# Nanobody mutations against a phosphoglycolate phosphatase

The target, phosphoglycolate phosphatase from a Rhodospirillaceae bacterium: MIWITWTILVGNNLKRPPAVLFDWDDTLIDNWESIHSALNKTLTAMGHETWPIERTRKQVRQSMRNSFPQLFGDKWETAADIFYDHIKADHLQTLKRLPHAREILVTLNDFGLPVGIVSNKTGYLLRAEVAYLGWDNFFTAIVGAGDAAQDKPEPDPIYLCLNGSGIDSNESGWPHVWFVGDAPSDLECANKAGVTSVLLCKKPYPVEEFGDLEPKIHVENLKSLESLFMNLKQTLLN

The starting nanobody: EVQLVESGGGLVQAGGSLRLSCVASGITIGNGPHAWYRQPPGNERDWVATIDGKNTVYADSVKGRFTVSRDNAKNTLYLQMNSLEPEDTATYYCWDFQRQIWGQGTLVTVSS

Modelled complex:
Amino acid sequence: MIWITWTILVGNNLKRPPAVLFDWDDTLIDNWESIHSALNKTLTAMGHETWPIERTRKQVRQSMRNSFPQLFGDKWETAADIFYDHIKADHLQTLKRLPHAREILVTLNDFGLPVGIVSNKTGYLLRAEVAYLGWDNFFTAIVGAGDAAQDKPEPDPIYLCLNGSGIDSNESGWPHVWFVGDAPSDLECANKAGVTSVLLCKKPYPVEEFGDLEPKIHVENLKSLESLFMNLKQTLLN
Amino acid sequence: EVQLVESGGGLVQAGGSLRLSCVASGITIGNGPHAWYRQPPGNERDWVATIDGKNTVYADSVKGRFTVSRDNAKNTLYLQMNSLEPEDTATYYCWDFQRQIWGQGTLVTVSS
Repeated sequence: MIWITWTILVGNNLKRPPAVLFDWDDTLIDNWESIHSALNKTLTAMGHETWPIERTRKQVRQSMRNSFPQLFGDKWETAADIFYDHIKADHLQTLKRLPHAREILVTLNDFGLPVGIVSNKTGYLLRAEVAYLGWDNFFTAIVGAGDAAQDKPEPDPIYLCLNGSGIDSNESGWPHVWFVGDAPSDLECANKAGVTSVLLCKKPYPVEEFGDLEPKIHVENLKSLESLFMNLKQTLLN
Repeated sequence: EVQLVESGGGLVQAGGSLRLSCVASGITIGNGPHAWYRQPPGNERDWVATIDGKNTVYADSVKGRFTVSRDNAKNTLYLQMNSLEPEDTATYYCWDFQRQIWGQGTLVTVSS
């Protein structure tokens, strides 16, 4: 079922964005199988109980440098090494494209639109996954964890994508850029950066998960997002 | 003008070795992210390896046989290919993620 929602914050004509930034995991691709496997091997090695995949999907939204200290305390760097050893071995084998992911990237590329990635996946792993898929030419910026001074939900990775893009940081430029994501950290990142937050979520706005982080745009899936984009008028940037 | 130029390809027997070079001009490769790809005859371009700072990632089909490296003094990326198999026959390309440019390619033919 395709569902397109105008946010309550859009009171008049919405226009095409001057650029689109995407999260990676659960937005363009699904690689939770390898993430879950690597995490559980790490938990076991560090003397913790393993997690069901549902917990992993819900709780693994921060970058490793932000999340592992809470999970593993003073030994978190040892845990990170174990995790990286496992994830590097397997992450490409289980990588799956989400429905319509390639198609929307082709559409945006055909319009000559700058497209970027902002992810809490470690930058070199992110770039290897992009290369494995053969998607290099779609993206003008590929920003993962560790590439910017801070990771999501801090706005630094969005700044890194947009600096040098030719899009002004004032009210005529960056506020019209879309950041598309599926998690609270994505909405918070977009809000802090002053860009348009786009929630990709099948359910009606999930208050219990997102609280006061209301998106400007909410769509069910990438096909709906493409339909919205195609129906909008040209951006104000010239 | 910014360019990447691959060299070092040629004909080699199965089990042999080759070292490919990718020389950059008009830019400094530094520690920036780069990749090697290959295009087998009549097929699409396949990813081979990525080098990104000190980190390297390899396609399963080449792990243990191929090594990517760089020499910043020569502004050059390398792909050391060992234990070559006929399936490694392809035109090999280097890619610069930041500038979004491809080299022109160098042909490697592995005969049985």

The nanobody sits on a mostly helical target surface, where Y124, A128 and A131 offer packing alongside positively charged R127 and negatively charged D136. Nothing here is measured in a lab: every structure and effect comes from computational prediction.

Each variant carries binder mutations made on the template, the best design so far.

## H to F at position 34, N to H at 55, W to K at 95

What follows when H34 has no steady contact, N55 rests on target Y124, and W95 packs and hydrogen-bonds with target D136?

The predicted effect is positive, and this variant becomes the template. K95 forms a salt bridge with D136, H55 keeps the Y124 contact, and F34 still lacks a partner. Charge pairing plausibly helps, though no mutation is isolated.

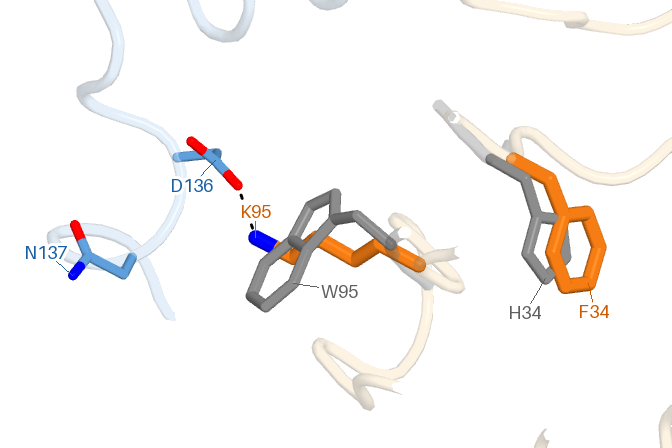
W to K at 95 and H to F at 34, with target D136 and N137 (old side chains gray, new orange, target blue). Throughout, dashed lines are the polar contacts of just the one model drawn; some don't hold up in repeat predictions, and the text doesn't count them.

## P to E at position 33, H to L at 55, K to Y at 95

P33 lies against target R127, H55 against Y124, and K95 pairs with D136: how does replacing them go?

The predicted effect is strongly negative. The variant cannot be placed reliably, so contacts offer no explanation.

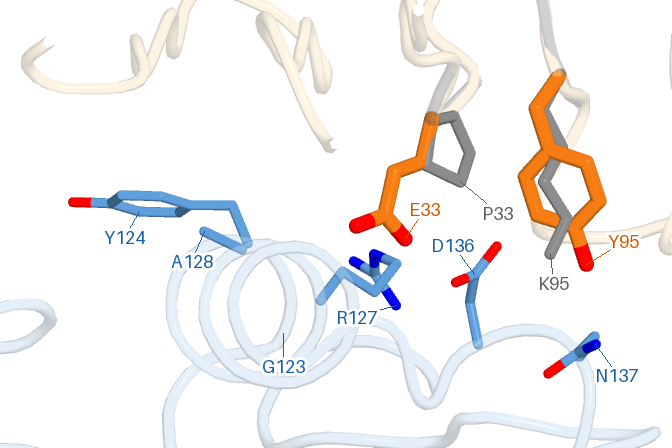
P to E at 33 and K to Y at 95, overlaid on the template's pose, with target R127 and D136.

## K to W at position 95, F to M at 97

What happens without K95, which pairs with target D136, and F97, which covers target R127, A131 and D136?

Here the predicted effect is negative. W95 only packs against D136, and M97 reaches just R127. Hydrogen bonds gained elsewhere apparently cannot offset the lost salt bridge and packing.

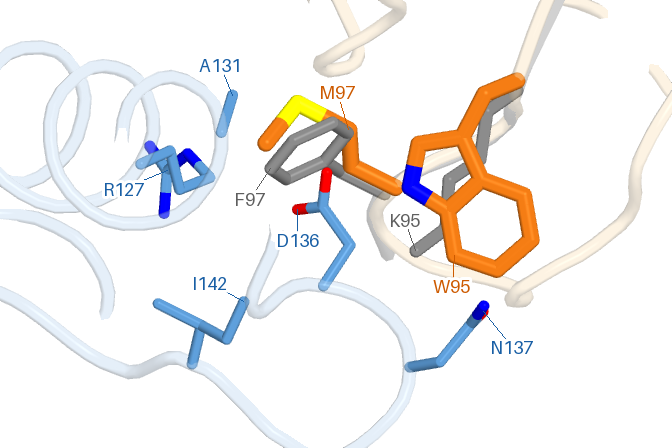
F to M at 97 and K to W at 95, with target R127, A131 and D136.

## P to K at position 33, F to N at 97, Q to W at 100

With P33 and F97 both on target R127, and Q100 on target T140, what do these mutations do?

Their predicted effect is strongly negative, and no dependable complex emerges. Lysine might repel R127, but that is conjecture.

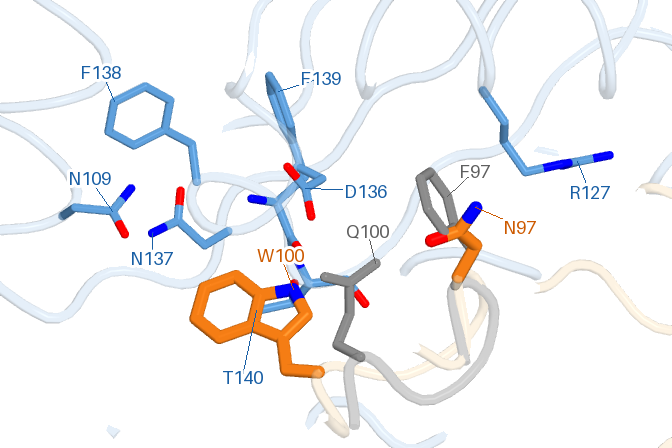
Q to W at 100 and F to N at 97, overlaid on the template's pose, with target R127 and T140.

## T to I at position 50, D to Q at 52

T50 grazes target A131, while D52 rests on target Y124 and pairs with R127: how do their replacements fare?

The predicted effect is positive, and both mutations carry forward. I50 packs against R127 and A128, while Q52 hydrogen-bonds to the target's R127, D147 and Y124 backbone. Either the added nonpolar surface or these bonds could be responsible.

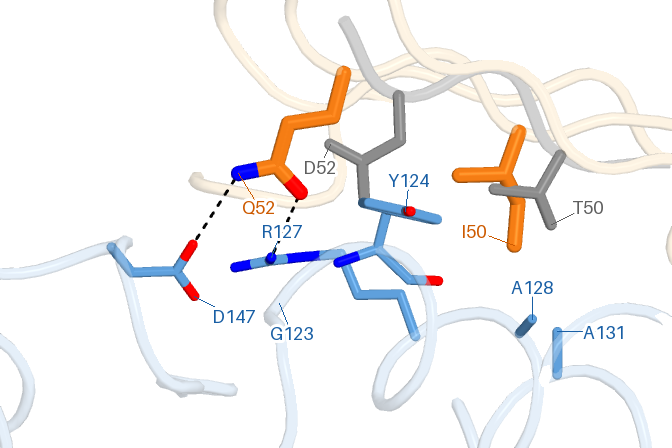
D to Q at 52 and T to I at 50, with target Y124, R127, A128 and D147.

## Q to D at position 52, V to S at 57

What comes of replacing Q52, hydrogen-bonded to target Y124, R127 and D147, and V57, which leans on Y124?

A positive predicted effect makes this the template. D52 regains its R127 salt bridge, S57 skims target L92 and A128, and binder K95 adds a hydrogen bond to target N137. This suggests that I50, more than Q52, drove the previous gain.

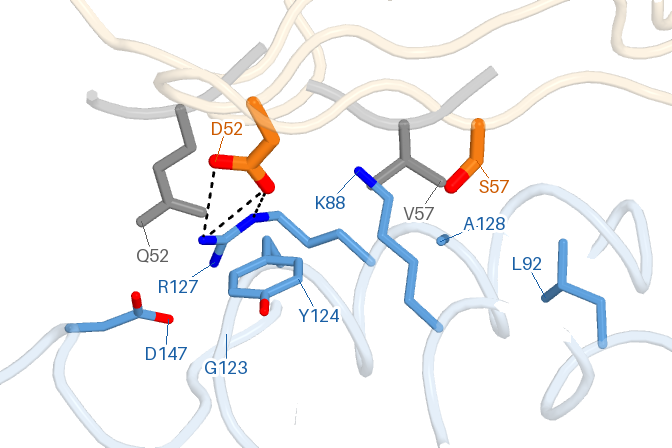
Q to D at 52 and V to S at 57, with target L92, Y124 and R127.

## P to V at position 33, D to Y at 52, F to E at 97

P33, D52 and F97 all meet target R127, so what if they change together?

The predicted effect is strongly negative, with no trustworthy placement to interpret. Disrupting both packing and charge pairing around R127 is a possible cause.

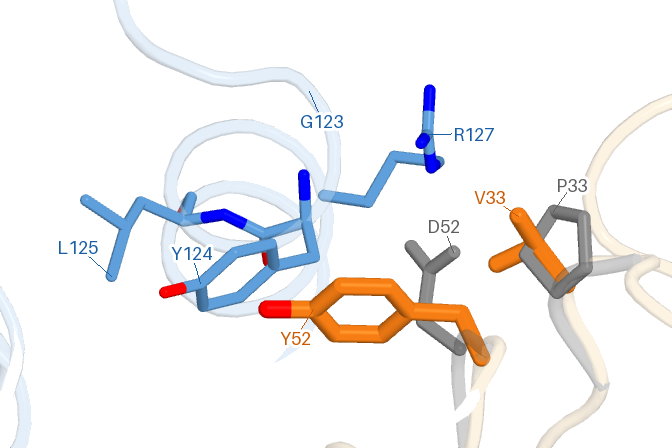
D to Y at 52 and P to V at 33, overlaid on the template's pose, with target Y124 and R127.

## S to R at position 57, F to L at 97

S57 skims target L92 and A128, whereas F97 spans target R127, A131, D136 and I142: what is the net result?

The predicted effect is negative. R57 packs and hydrogen-bonds at target K88 and H91, but L97 keeps only R127, and binder K95 loses D136 and N137. New peripheral contacts seem a poor trade for central ones.

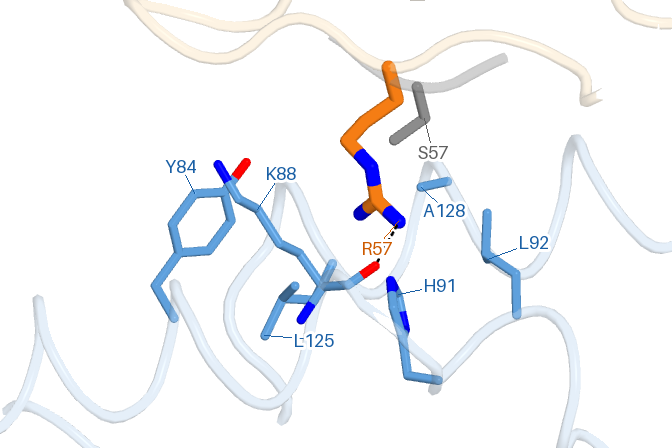
S to R at 57, with target K88, H91 and A128.

## P to L at position 33, D to E at 52

How do longer side chains do where P33 touches target R127 and D52 forms a salt bridge with it?

Their predicted effect is strongly negative. Both keep their predecessors' contacts, yet binder I50 and F97 come off R127. The added bulk may displace these neighbours.

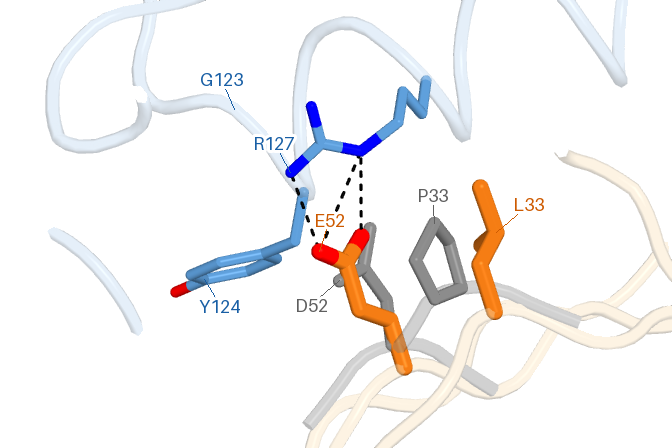
D to E at 52 and P to L at 33, with target Y124 and R127.

## D to E at position 52, T to A at 56

What if D52, paired with target R127, changes alongside T56, which has no steady contact?

The predicted effect is about neutral, and the template stays. E52 keeps the salt bridge, and A56 remains unengaged. Glutamate appears tolerated, implicating leucine at 33 in the previous variant.

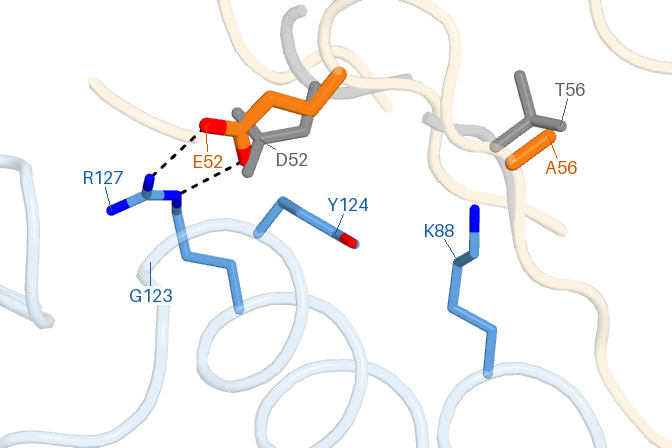
D to E at 52 and T to A at 56, with target K88, Y124 and R127.

## P to S at position 33, T to I at 56, F to L at 97

P33 and F97 press on target R127 while T56 is unengaged: how does this combination perform?

It has a strongly negative predicted effect. S33 hydrogen-bonds to R127, I56 brushes target K88, and L97 reaches only R127. Binder K95 loses its partners in both L97 variants, suggesting that the phenylalanine ring supports them.

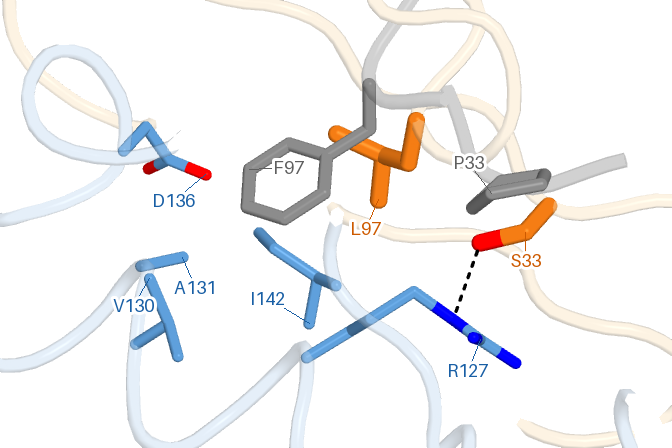
F to L at 97 and P to S at 33, with target R127, D136 and I142.

## D to N at position 52, S to A at 57

What follows from modest changes to D52, paired with target R127, and S57, skimming target L92 and A128?

The predicted effect is negative. A57 sits much as serine does, while N52 trades the salt bridge for a hydrogen bond. The missing charge is the likelier cause.

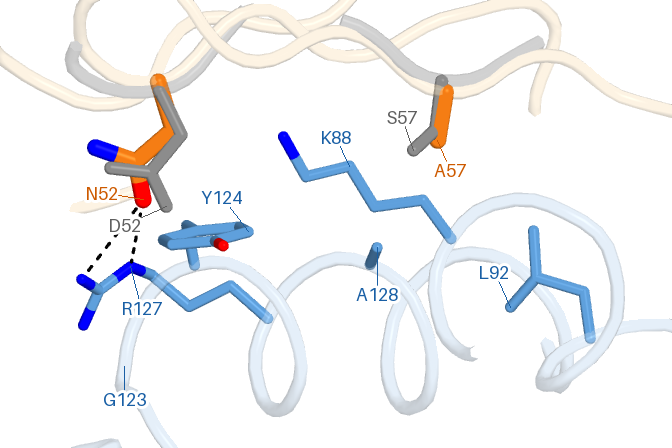
D to N at 52 and S to A at 57, with target L92, R127 and A128.

## I to Y at position 50, Q to L at 100

I50 rests on target R127 and A128, and Q100 grazes target D136, N137 and F139: what does mutating both bring?

A strongly negative predicted effect follows. Y50 keeps the packing and adds a hydrogen bond to R127, while L100 meets target T140. These contacts do not explain the drop.

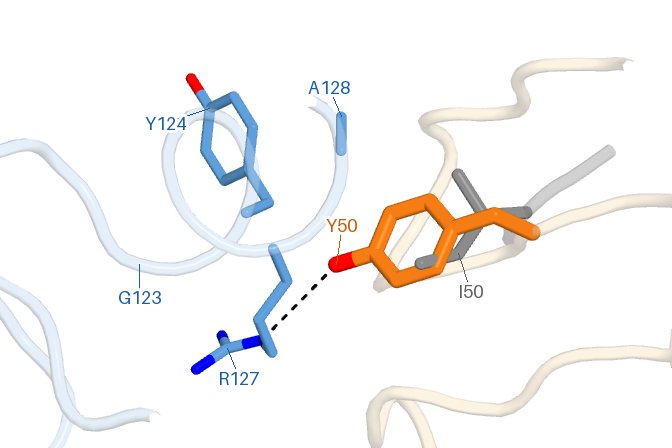
I to Y at 50, with target R127 and A128.

## K to W at position 95, Q to N at 100

K95 bonds with target D136 and N137, which Q100 only brushes, so how does this pair fare?

The predicted effect is strongly negative. W95 hardly reaches D136, and N100 has no steady partner. Losing lysine's polar contacts probably matters most.

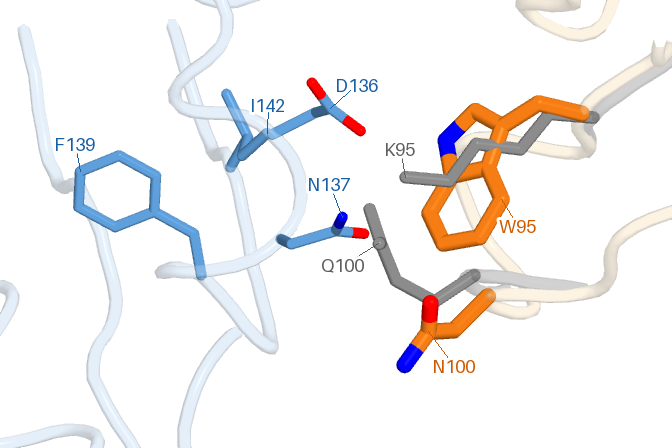
K to W at 95 and Q to N at 100, with target D136, N137 and F139.

## I to V at position 50, D to R at 52, K to V at 95

What results from mutating I50 and D52, both on target R127, together with K95 on target D136?

The predicted effect is strongly negative, and the binder's placement is uncertain. Neither original salt bridge is chemically possible, and R52 may repel R127.

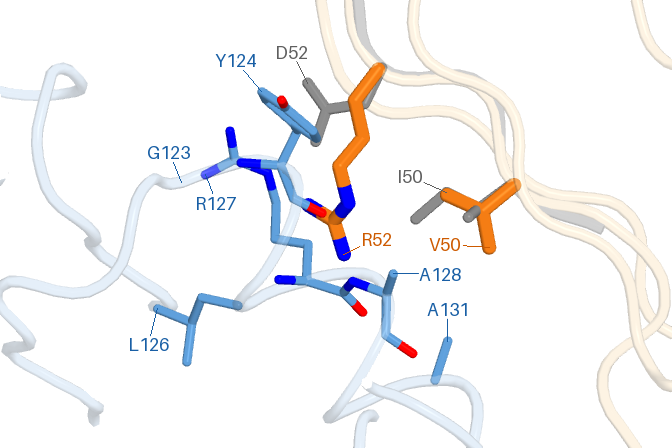
D to R at 52 and I to V at 50, overlaid on the template's pose, with target Y124 and R127.

## H to E at position 55, K to Y at 95, Q to M at 100

H55 lies on target Y124, while K95 bonds with target D136 and N137 and Q100 grazes them: what happens here?

Overall, the predicted effect is strongly negative. E55 gains a salt bridge to target K88 and M100 packs along target T140 to I142, but Y95 scarcely meets D136. The additions apparently cannot replace lysine's bonds.

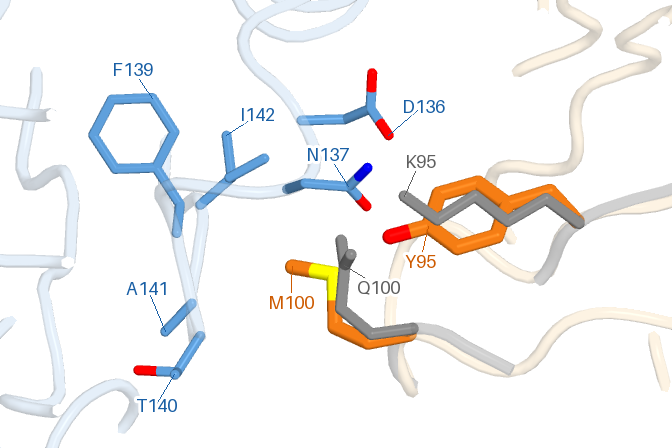
Q to M at 100 and K to Y at 95, with target D136, T140 and I142.

## I to T at position 50, K to W at 95

What if I50, on target R127 and A128, and K95, on target D136 and N137, revert to the starting residues?

Reversion has a strongly negative predicted effect. T50 merely grazes target A131, and W95 packs against D136 without a salt bridge. Both losses probably contribute.

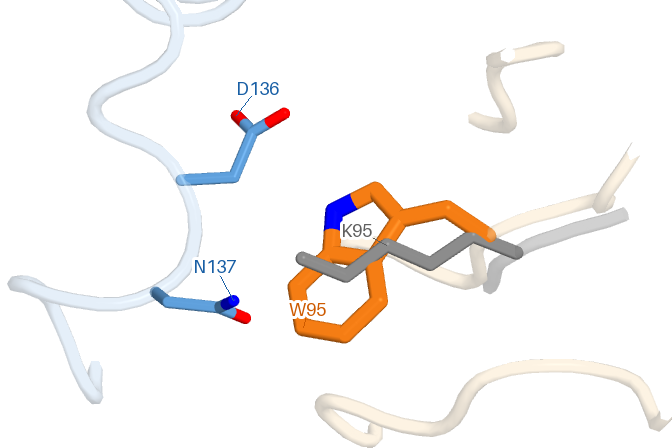
K to W at 95, with target D136 and N137.

## The resulting design and what the target wants

The best design overall is the last template: EVQLVESGGGLVQAGGSLRLSCVASGITIGNGPFAWYRQPPGNERDWVAIIDGKHTSYADSVKGRFTVSRDNAKNTLYLQMNSLEPEDTATYYCKDFQRQIWGQGTLVTVSS

It carries H to F at position 34, T to I at 50, N to H at 55, V to S at 57 and W to K at 95. Their combined predicted effect is strongly positive, and the interface is modelled with confidence.

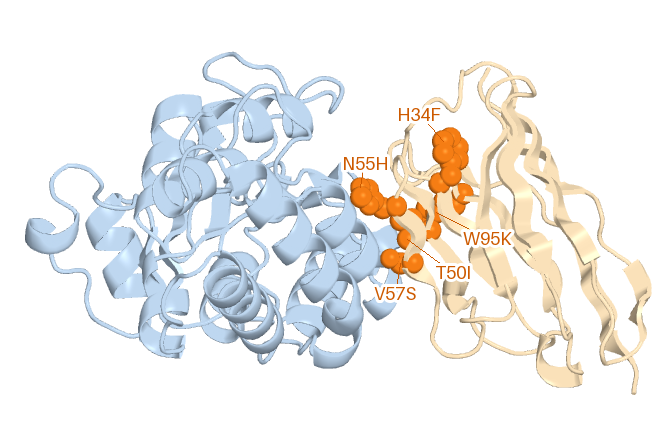
The final complex, with the target pale blue, the binder pale orange and side chains that differ from the start as orange spheres.

The predictions favor complementary charges at two binder positions: lysine at 95 for target D136 and N137, and an acid at 52 for target R127, with aspartate and glutamate performing similarly. They also favor nonpolar packing around R127 from binder P33, I50 and F97, whose ring extends to target A131, D136 and I142. Binder Y37, W47 and H55 complete the interface, while small side chains appear sufficient at 56 and 57.

The predictions disfavor variants that replace P33, I50 or F97, remove the charge at 95, or put tyrosine or arginine at 52, although these mutations always come in combinations. Extra contacts toward target K88, H91 or T140 are not expected to compensate for disturbing the core around R127 and D136.